# Recognition of a TlpA family reductase by a nanobody

A protein surface that mixes charged side chains, greasy patches and exposed backbone poses several problems at once. A partner must cover the nonpolar parts, replace the hydrogen bonds that polar groups made with water, and accommodate the charges, all in one pose. The site in this case was such a surface, formed mainly by helices and loops of a TlpA family protein disulfide reductase from Sedimenticola. The binder was a nanobody of 120 residues.

Target sequence: MRRWLWSWLLPLLLLTACDSAQAPLTIGQPVPAVQLERFAGGQLQFPDAYQGRVVLIHFWADWCALCRDELQESEPLHRRYHDQGLAVLAINMQQSRDTVADYLSRLAISYPVLLDGEGEMAQRYGVSALPLVYLLDRQGRLHTRMLGGASATQLEQIVKQLL

Starting nanobody: QVQLVESGGGMVQPGGSLRLSCAASGFTFKSYYMSWVRRAPGKGPEWVSTINPGGSETSYADSVKGRFTISRDNAKNTLYLQMNSLKPEDTALYYCATTKPYSDNPWEHWGQGTQVTVSS

In silico complex, binder last:
């Protein structure tokens, strides 16, 4: 009665990284490709439309109390660094065009506003809480993830490192 | 088609004031973001200020905050820059620029510029 080797001590080393940050993206890796609708009209393939640029992404919704000031404070960054290779983007989390239009009428931001109407970006990028900022390097890799807000000073320092 | 014509530049002593104007034509002025950009001798363009289409919100470069005021008159299709407490570092060719809201490119059209010289 010695015909069964019970050597199935499989180490559960693969399971762990459940820090539950709700971000499926790993720092230093290319972000997933998604198609986004422009608020101003048309569609684009992200991140390919911004190839070679540092990308500052603001994920936002109108119910996010801190989002307004963060969006507004990025207008100077857009103006100052655009010609040096910065793209600033505001990506709305699954709200109607009318909701987005009403919200934007109370801001002075001129940089692109994109719509994640079907939630593909929220799902693939791990956007489950706001405010959320992603910074991508010029190769489309996630460099920085900031959940719960970011100051314009913090963002400018990172942008200058990546340009 | 699109024309932006700056005026009001000149020579002024440090601490002085100037008011720049930009006359716009060939587009629906009230629907566009308007900006002032300056280029000092031997340097690249430097953003100075931006104002939204309605004129209710403005932004300024740190170097000019508290000294410069951007404004617009949509009935006259005119953009303004009130420049107070002028410094030698403000010496530059000042351009009026515009773009559509929510555009990838912040600068779609430029004027010819007006020279501001701050010297004793």
């Amino acid at each position: 009665m010695r015909r069964w080797l019970w050597s199935w001590l499989l180490p559960l080393l693969l399971l762990t990284a459940c820090d539950s940050a709700q971000a499926p993206l790993t720092i230093g890796q290319p972000v997933p490709a998604v198609q986004l609708e422009r608020f101003a009209g048309g569609q684009l393939q992200f991140p390919d439309a911004y190839q070679g640029r540092v990308v500052l992404i603001h994920f936002w919704a109108d119910w996010c109390a801190l989002c307004r000031d963060e969006l507004q404070e990025s207008e100077p960054l857009h103006r100052r660094y655009h010609d040096q290779g910065l793209a600033v983007l505001a990506i709305n989390m699954q709200q109607s065009r009318d909701t987005v239009a009403d919200y934007l009428s109370r801001l002075a931001i001129s940089y692109p506003v994109l719509l994640d109407g079907e939630g593909e970006m929220a799902q693939r990028y791990g956007v489950s809480a706001l405010p959320l900022v992603y910074l991508l390097d010029r190769q489309g890799r996630l460099h920085t993830r900031m959940l719960g807000g970011a100051s314009a000073t913090q963002l400018e320092q990172i942008v200058k490192q990546l340009l | 088609q699109v024309q932006l014509v700056e005026s009001g530049g000149g020579m002024v002593q440090p601490g002085g004031s100037l008011r720049l104007s930009c006359a716009a034509s060939g587009f629906t002025f009230k629907s566009y973001y308007m900006s002032w950009v300056r280029r000092a001798p031997g340097k690249g363009p430097e953003w100075v200020s931006t104002i939204n289409p309605g004129g209710s919100e403005t932004s300024y470069a740190d170097s000019v905050k508290g000294r410069f005021t951007i404004s617009r008159d949509n009935a006259k299709n005119t953009l303004y820059l009130q420049m107070n407490s002028l410094k030698p570092e403000d010496t530059a060719l000042y351009y009026c620029a515009t773009t559509k809201p929510y555009s990838d490119n912040p600068w779609e059209h430029w004027g010819q510029g007006t020279q501001v010289t701050v010297s004793s």

All structures and changes in binding described here were computed, and none was measured in the laboratory. Each round edited the incumbent, the best design up to that point, and was judged against it. Numbering is sequential along each chain and follows no antibody scheme.

## Round 1: D104I and W107K

The predicted grip of the D104I/W107K variant was far looser than that of the starting design. In the binder's CDR3, D104 had formed a salt bridge with target R38 and hydrogen bonds with target Y50 and H82, while binder W107 lay against target R79. The variant had no reliable pose. Removing the carboxylate and placing a lysine beside an arginine were both plausible causes.

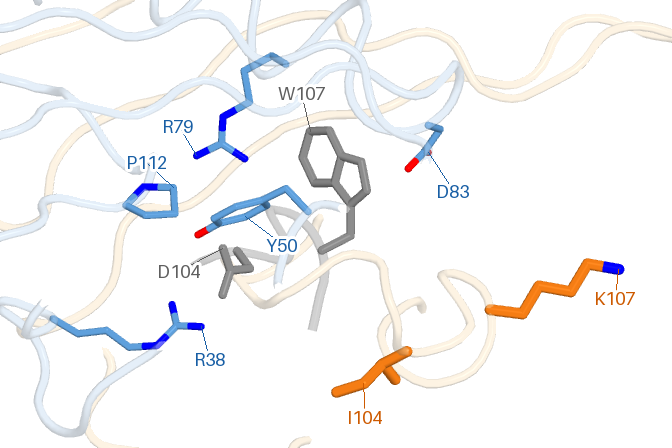
D104I and W107K laid onto the earlier pose, with old side chains gray, new ones orange, and target residues including R38, Y50 and R79 blue. These views use one predicted model apiece and draw its polar contacts as dashes; the text counts only contacts that most of the models share.

## Round 2: P101K

Computed binding by the P101K variant trailed far behind that of the incumbent. This CDR3 proline had only grazed target S110, yet with lysine in its place the nanobody could not be positioned with confidence. So slight a contact did not explain the loss.

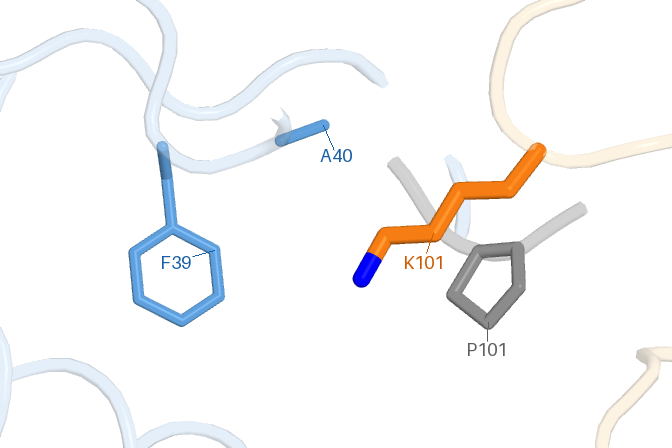
P101K laid onto the earlier pose, near target F39 and A40.

## Round 3: G54K and P101K

What G54K and P101K did together was reduce predicted binding. Binder position 54, in CDR2, made no lasting contact as either residue, and K101 brushed target S110 as proline had. The losses lay elsewhere: binder E57 left target A108, binder D104 left target P112, and binder P106 lost its backbone hydrogen bond to target R79. Why the pair fared less badly than P101K alone was unclear.

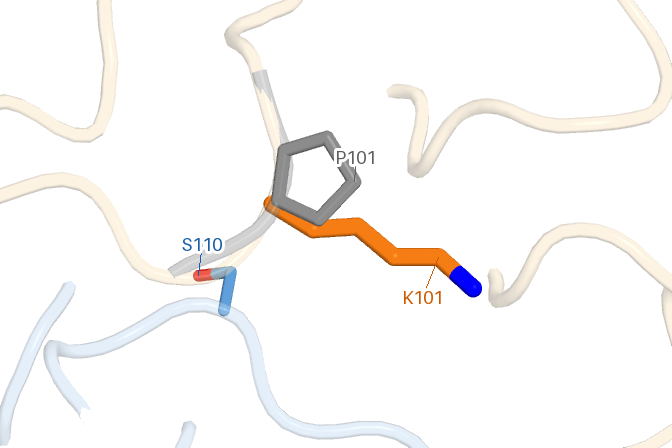
P101K beside target S110.

## Round 4: E57A and P101K

Against the target, E57A with P101K made for a better predicted binder. In CDR2, alanine gave up the salt bridge to target R68 but packed against target L107 as well as A108. Binder S59 gained contact with target E75, and target R79 gained a hydrogen bond from binder T99 while losing its packing with binder T50. Binder K101 stayed peripheral.

Only E57A separated this variant from that of round 2, so it earned the credit, perhaps because a small nonpolar side chain fitted the target loop more closely. Both edits were carried forward.

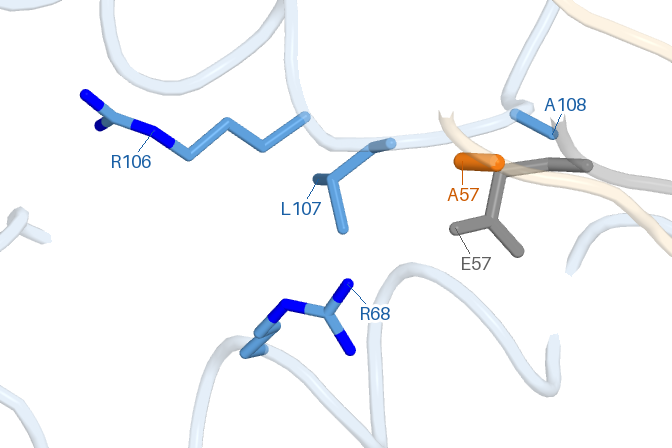
E57A with target R68, R106, L107 and A108.

## Round 5: T58A

It seemed from the prediction that the T58A variant bound more strongly than the incumbent. The CDR2 threonine had skimmed target Q72 and A108, and alanine skimmed only A108. No new contact accounted for the gain, although a smaller side chain may have let CDR2 settle more easily. The edit was kept.

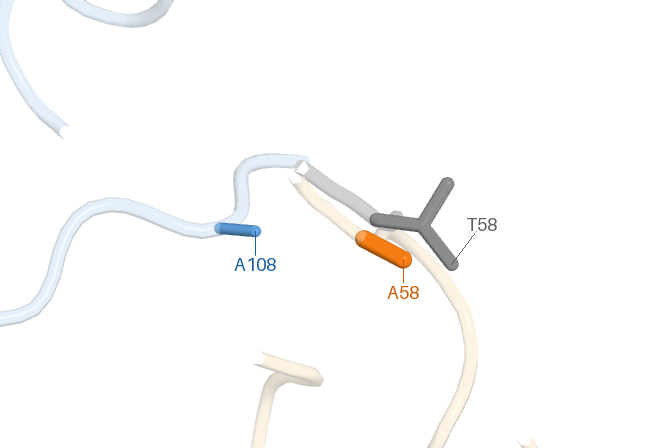
T58A beside target A108.

## Round 6: S35L and D104G

The modelled grip of the S35L/D104G variant was much looser than before. Binder S35, in CDR1, had lain just within reach of target R79, and binder D104 had engaged target R38 and Y50. No dependable pose remained. Leucine may have crowded the arginine, while glycine had no side chain to sustain the salt bridge.

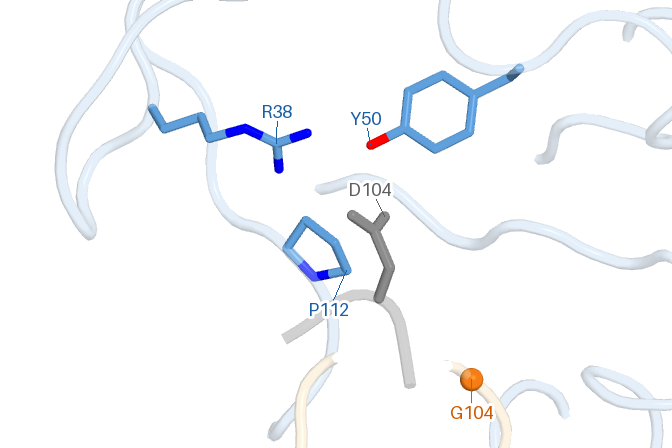
D104G laid onto the earlier pose, with target R38, Y50 and P112.

## Round 7: S56G and W107Y

The effect of S56G and W107Y was to boost predicted binding. In CDR2, glycine surrendered the serine's hydrogen bond to the backbone of target S105. In CDR3, tyrosine rested on target R79 as tryptophan had, preserving an aromatic partner for the cation. The contacts did not reveal which edit helped, and both entered the incumbent.

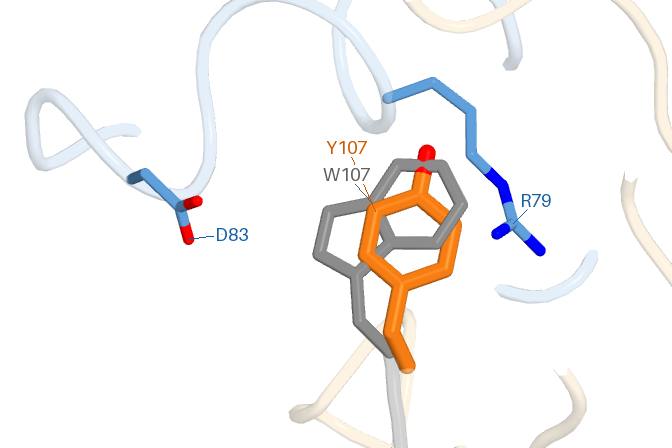
W107Y with target R79 and D83.

## Round 8: Y33T and S103K

Y33T with S103K made for a far worse binder in the prediction. Binder Y33, in CDR1, had covered target A108, I109 and S110 and hydrogen-bonded to the backbone of target L107 and I109. Binder S103, in CDR3, had paired backbone to backbone with target S110. The variant could not be placed reliably. Threonine was probably too short to replace tyrosine, and lysine may have strained the pairing.

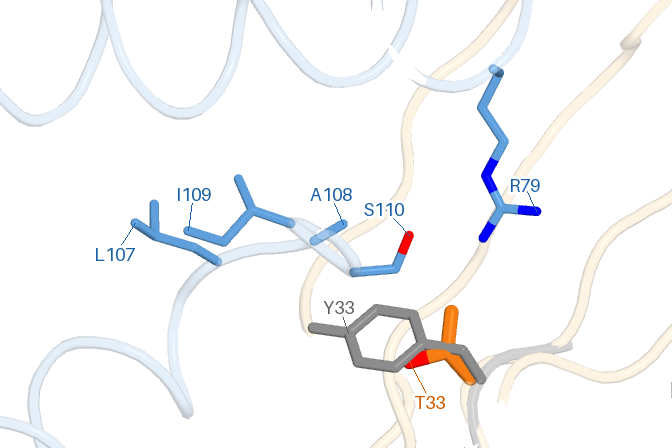
Y33T laid onto the earlier pose, with target R79 and L107 to S110.

## Round 9: Y33W and S103I

The Y33W/S103I variant appeared, by computation, to bind far less strongly than the incumbent. The same contacts with the target loop were at stake, and again no trustworthy pose emerged. Tryptophan kept an aromatic surface but added bulk and lacked the hydroxyl, while branched isoleucine may have crowded the approach to target S110.

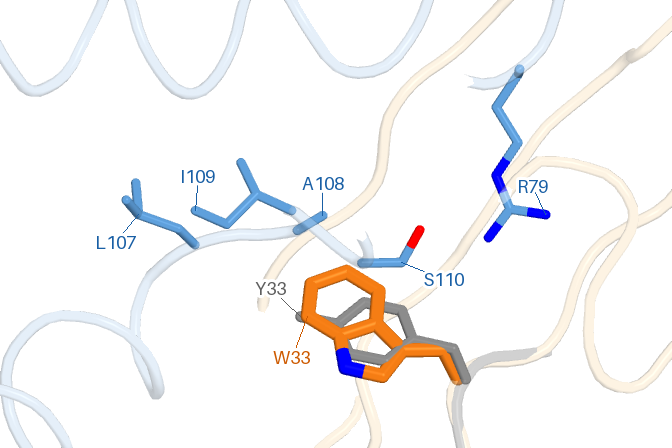
Y33W laid onto the earlier pose, with target R79 and L107 to S110.

## Round 10: S103F and D104W

The expected hold of the S103F/D104W variant was far weaker than before. Two large rings replaced the small polar CDR3 residues that had bonded to target S110, R38, Y50 and H82, and the binding geometry became uncertain. Added bulk, lost charge or both could have been responsible.

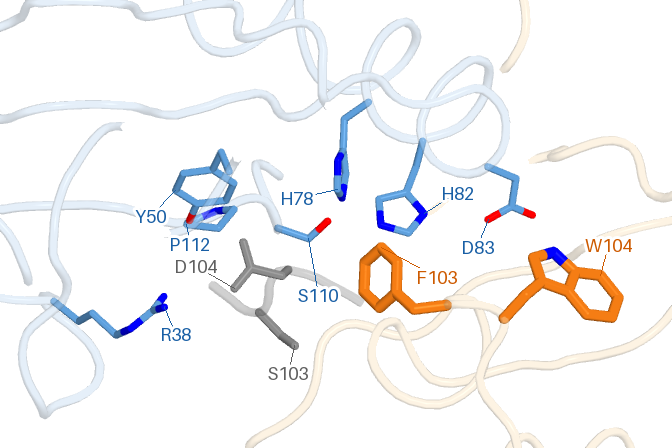
S103F and D104W laid onto the earlier pose, with target residues including R38, Y50, H82 and S110.

## Round 11: P106G

Predicted binding by the P106G variant fell far short of the incumbent's. This CDR3 proline had nestled against H78, R79 and H82 on a target helix, with its backbone hydrogen-bonded to that arginine. The single edit left no convincing pose. Glycine presumably cost both the ring's packing surface and its restraint on the loop.

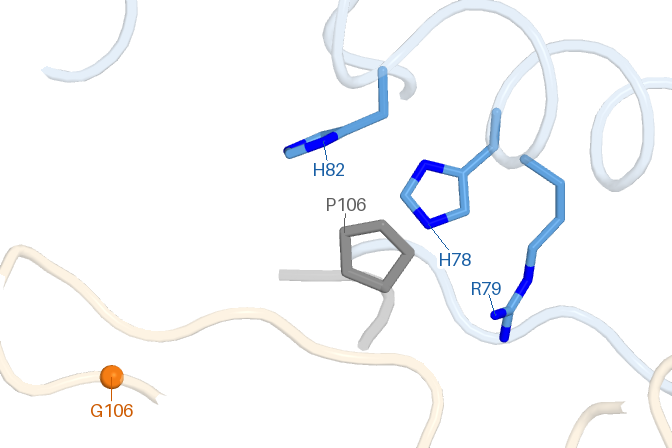
P106G laid onto the earlier pose, with target H78, R79 and H82.

## Round 12: Y33F and Y102F

What Y33F and Y102F did was lower computed binding. Each edit removed a hydroxyl. Binder F33 still covered target A108 to S110 but lost the hydrogen bonds to the backbone of target L107 and I109. In CDR3, F102 kept the tyrosine's packing on target F39, L104 and V113 and its backbone bond to target S110. The contacts thus pointed to Y33F, although it was not tested alone.

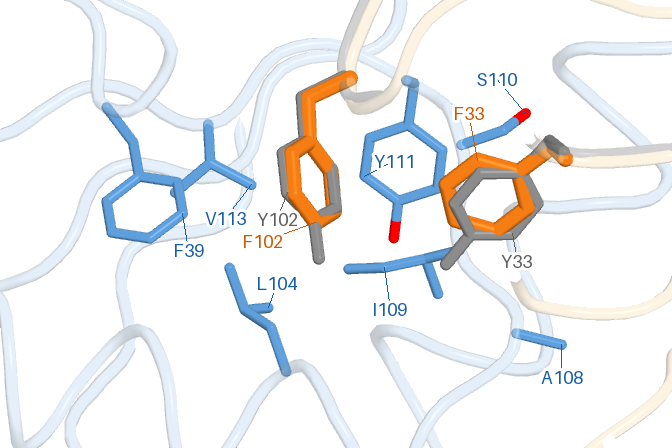
Y33F and Y102F with target residues including F39, L104, I109 and V113.

## Round 13: Y33L and Y102F

Y33L with Y102F made for a worse modelled binder. Leucine lost the tyrosine's hydrogen bonds and packed only on target S110, whereas binder F102 kept its contacts and added target I109. Binder N52 lost a hydrogen bond to target L107, and binder T50 and P106 stopped packing on target R79 and H78, respectively. A hydrogen bond gained between binder T99 and target R79 evidently did not compensate.

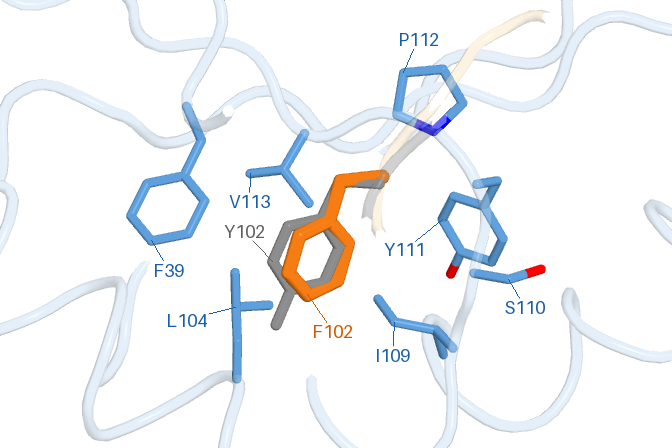
Y102F with target F39, L104 and I109 to V113.

## Round 14: Y33L and A57S

It seemed that the Y33L/A57S variant, as modelled, bound less strongly than the incumbent. Leucine reached target A108 and S110 but offered no hydrogen bond. Binder S57 gained one to target Q72 and stayed against target L107, while leaving A108. Binder T50, N52 and P106 suffered the same losses as in round 13, suggesting that the shared Y33L edit unsettled the wider interface.

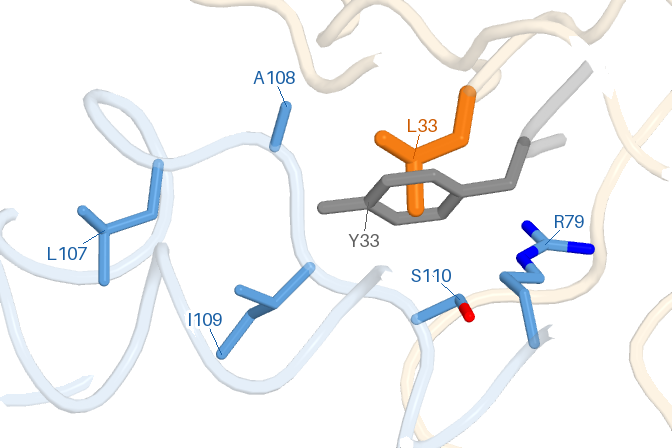
Y33L with target R79 and L107 to S110.

## Round 15: A58D and N105G

The computed grip of the A58D/N105G variant was far looser than before. Binder D58 merely brushed target Q72 and A108, and the CDR3 glycine lost the asparagine's faint touch on target H82. Elsewhere, target R79 lost its hydrogen bonds to binder S35 and T50, along with its packing on the latter. A new charge in CDR2 or a more flexible CDR3 may have disturbed that cluster indirectly.

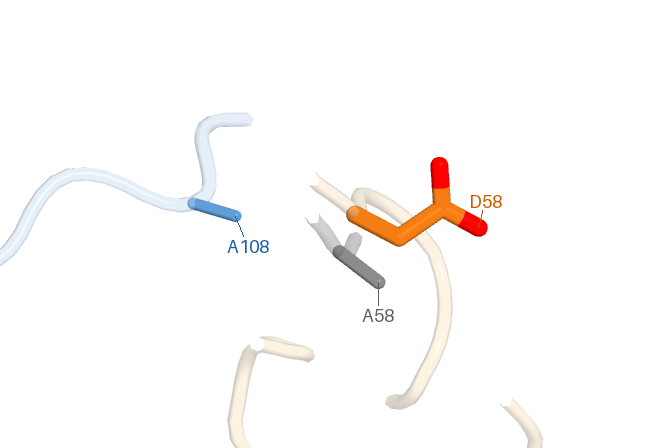
A58D beside target A108.

## Round 16: S59V and S103G

Modelled binding by the S59V/S103G variant lagged far behind the incumbent's. Binder S59, in CDR2, had rested against target E75, and binder S103 had paired with target S110. The variant found no well-defined position. Valine may have been a poor neighbour for a carboxylate, and glycine, though capable of the backbone bond, may have left CDR3 too mobile.

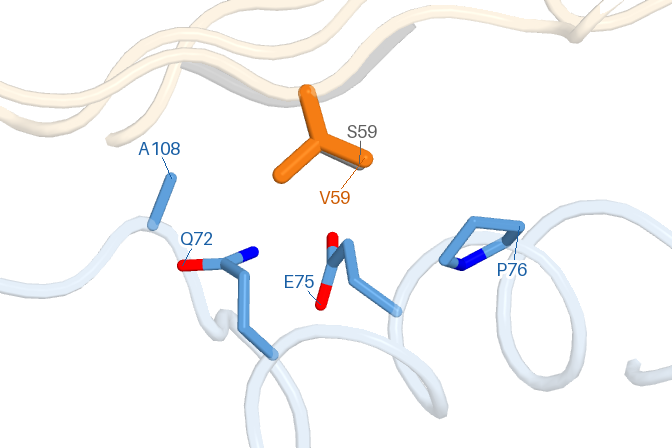
S59V laid onto the earlier pose, with target Q72, E75, P76 and A108.

## Round 17: Y33N and S59D

The effect of Y33N and S59D was to cut predicted binding sharply. The tyrosine's packing and hydrogen bonds dwindled to a glancing contact with target I109. Binder D59 left target E75, plausibly through repulsion between like charges, and only grazed target P76. Binder P106 also lost its backbone bond to target R79.

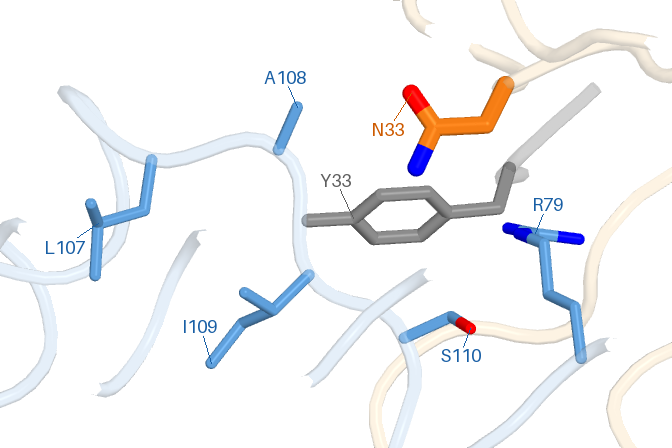
Y33N with target R79 and L107 to S110.

## Round 18: S59M and D104Y

Against the target, S59M with D104Y made for a much poorer predicted binder. Methionine replaced the compact serine beside target E75, and tyrosine removed the charge that had paired with target R38. No credible pose survived, so the shares of crowding and lost attraction could not be separated.

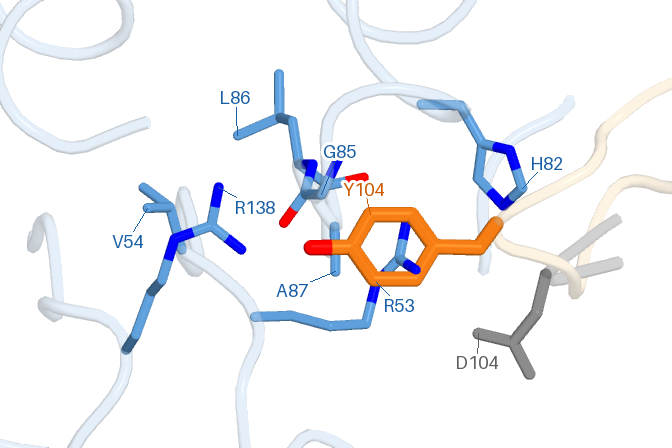
D104Y laid onto the earlier pose, with target residues including R53, V54, H82 and R138.

## The final design and what the target wants

The best design was the incumbent from round 7, which carried S56G, E57A, T58A, P101K and W107Y. It had a confidently modelled interface and was predicted to bind far better than the starting nanobody.

Final nanobody: QVQLVESGGGMVQPGGSLRLSCAASGFTFKSYYMSWVRRAPGKGPEWVSTINPGGGAASYADSVKGRFTISRDNAKNTLYLQMNSLKPEDTALYYCATTKKYSDNPYEHWGQGTQVTVSS

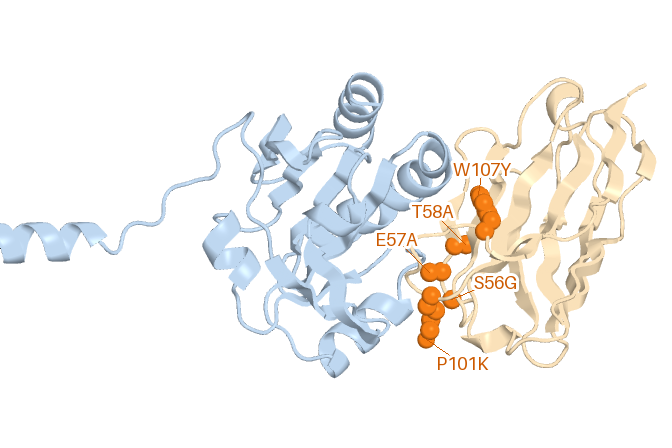
The whole final complex, with the target pale blue, the binder pale orange and the side chains that differ from the start as orange spheres.

Along the target loop from L107 to S110, the predictions favored a binder that satisfied exposed backbone. Binder Y33 supplied both a ring and a hydroxyl, N52 added hydrogen bonds, and Y102 and S103 paired their backbones with target S110. An aromatic ring at binder position 102 covered target F39, L104 and V113. Every variant that replaced binder Y33 or S103 lost ground, although each carried a second edit.

Around target R79, the favored arrangement was small hydroxyl side chains at binder positions 35 and 50, aromatic rings at framework position 47 and CDR3 position 107, and proline at 106, where glycine alone caused a large predicted loss. Target R38 and Y50 were best served by the carboxylate of binder D104. All variants lacking it fared far worse, again in paired edits.

In CDR2, the predictions favored small, uncharged residues: G56, A57, A58 and S59. The salt bridge to target R68 was dispensable, and binder K101 was carried along without evidence that it helped. The changes to avoid, as modelled, were acids at binder positions 58 and 59, added bulk at 59, 103 or 104, and glycine in the CDR3 stretch from 103 to 106.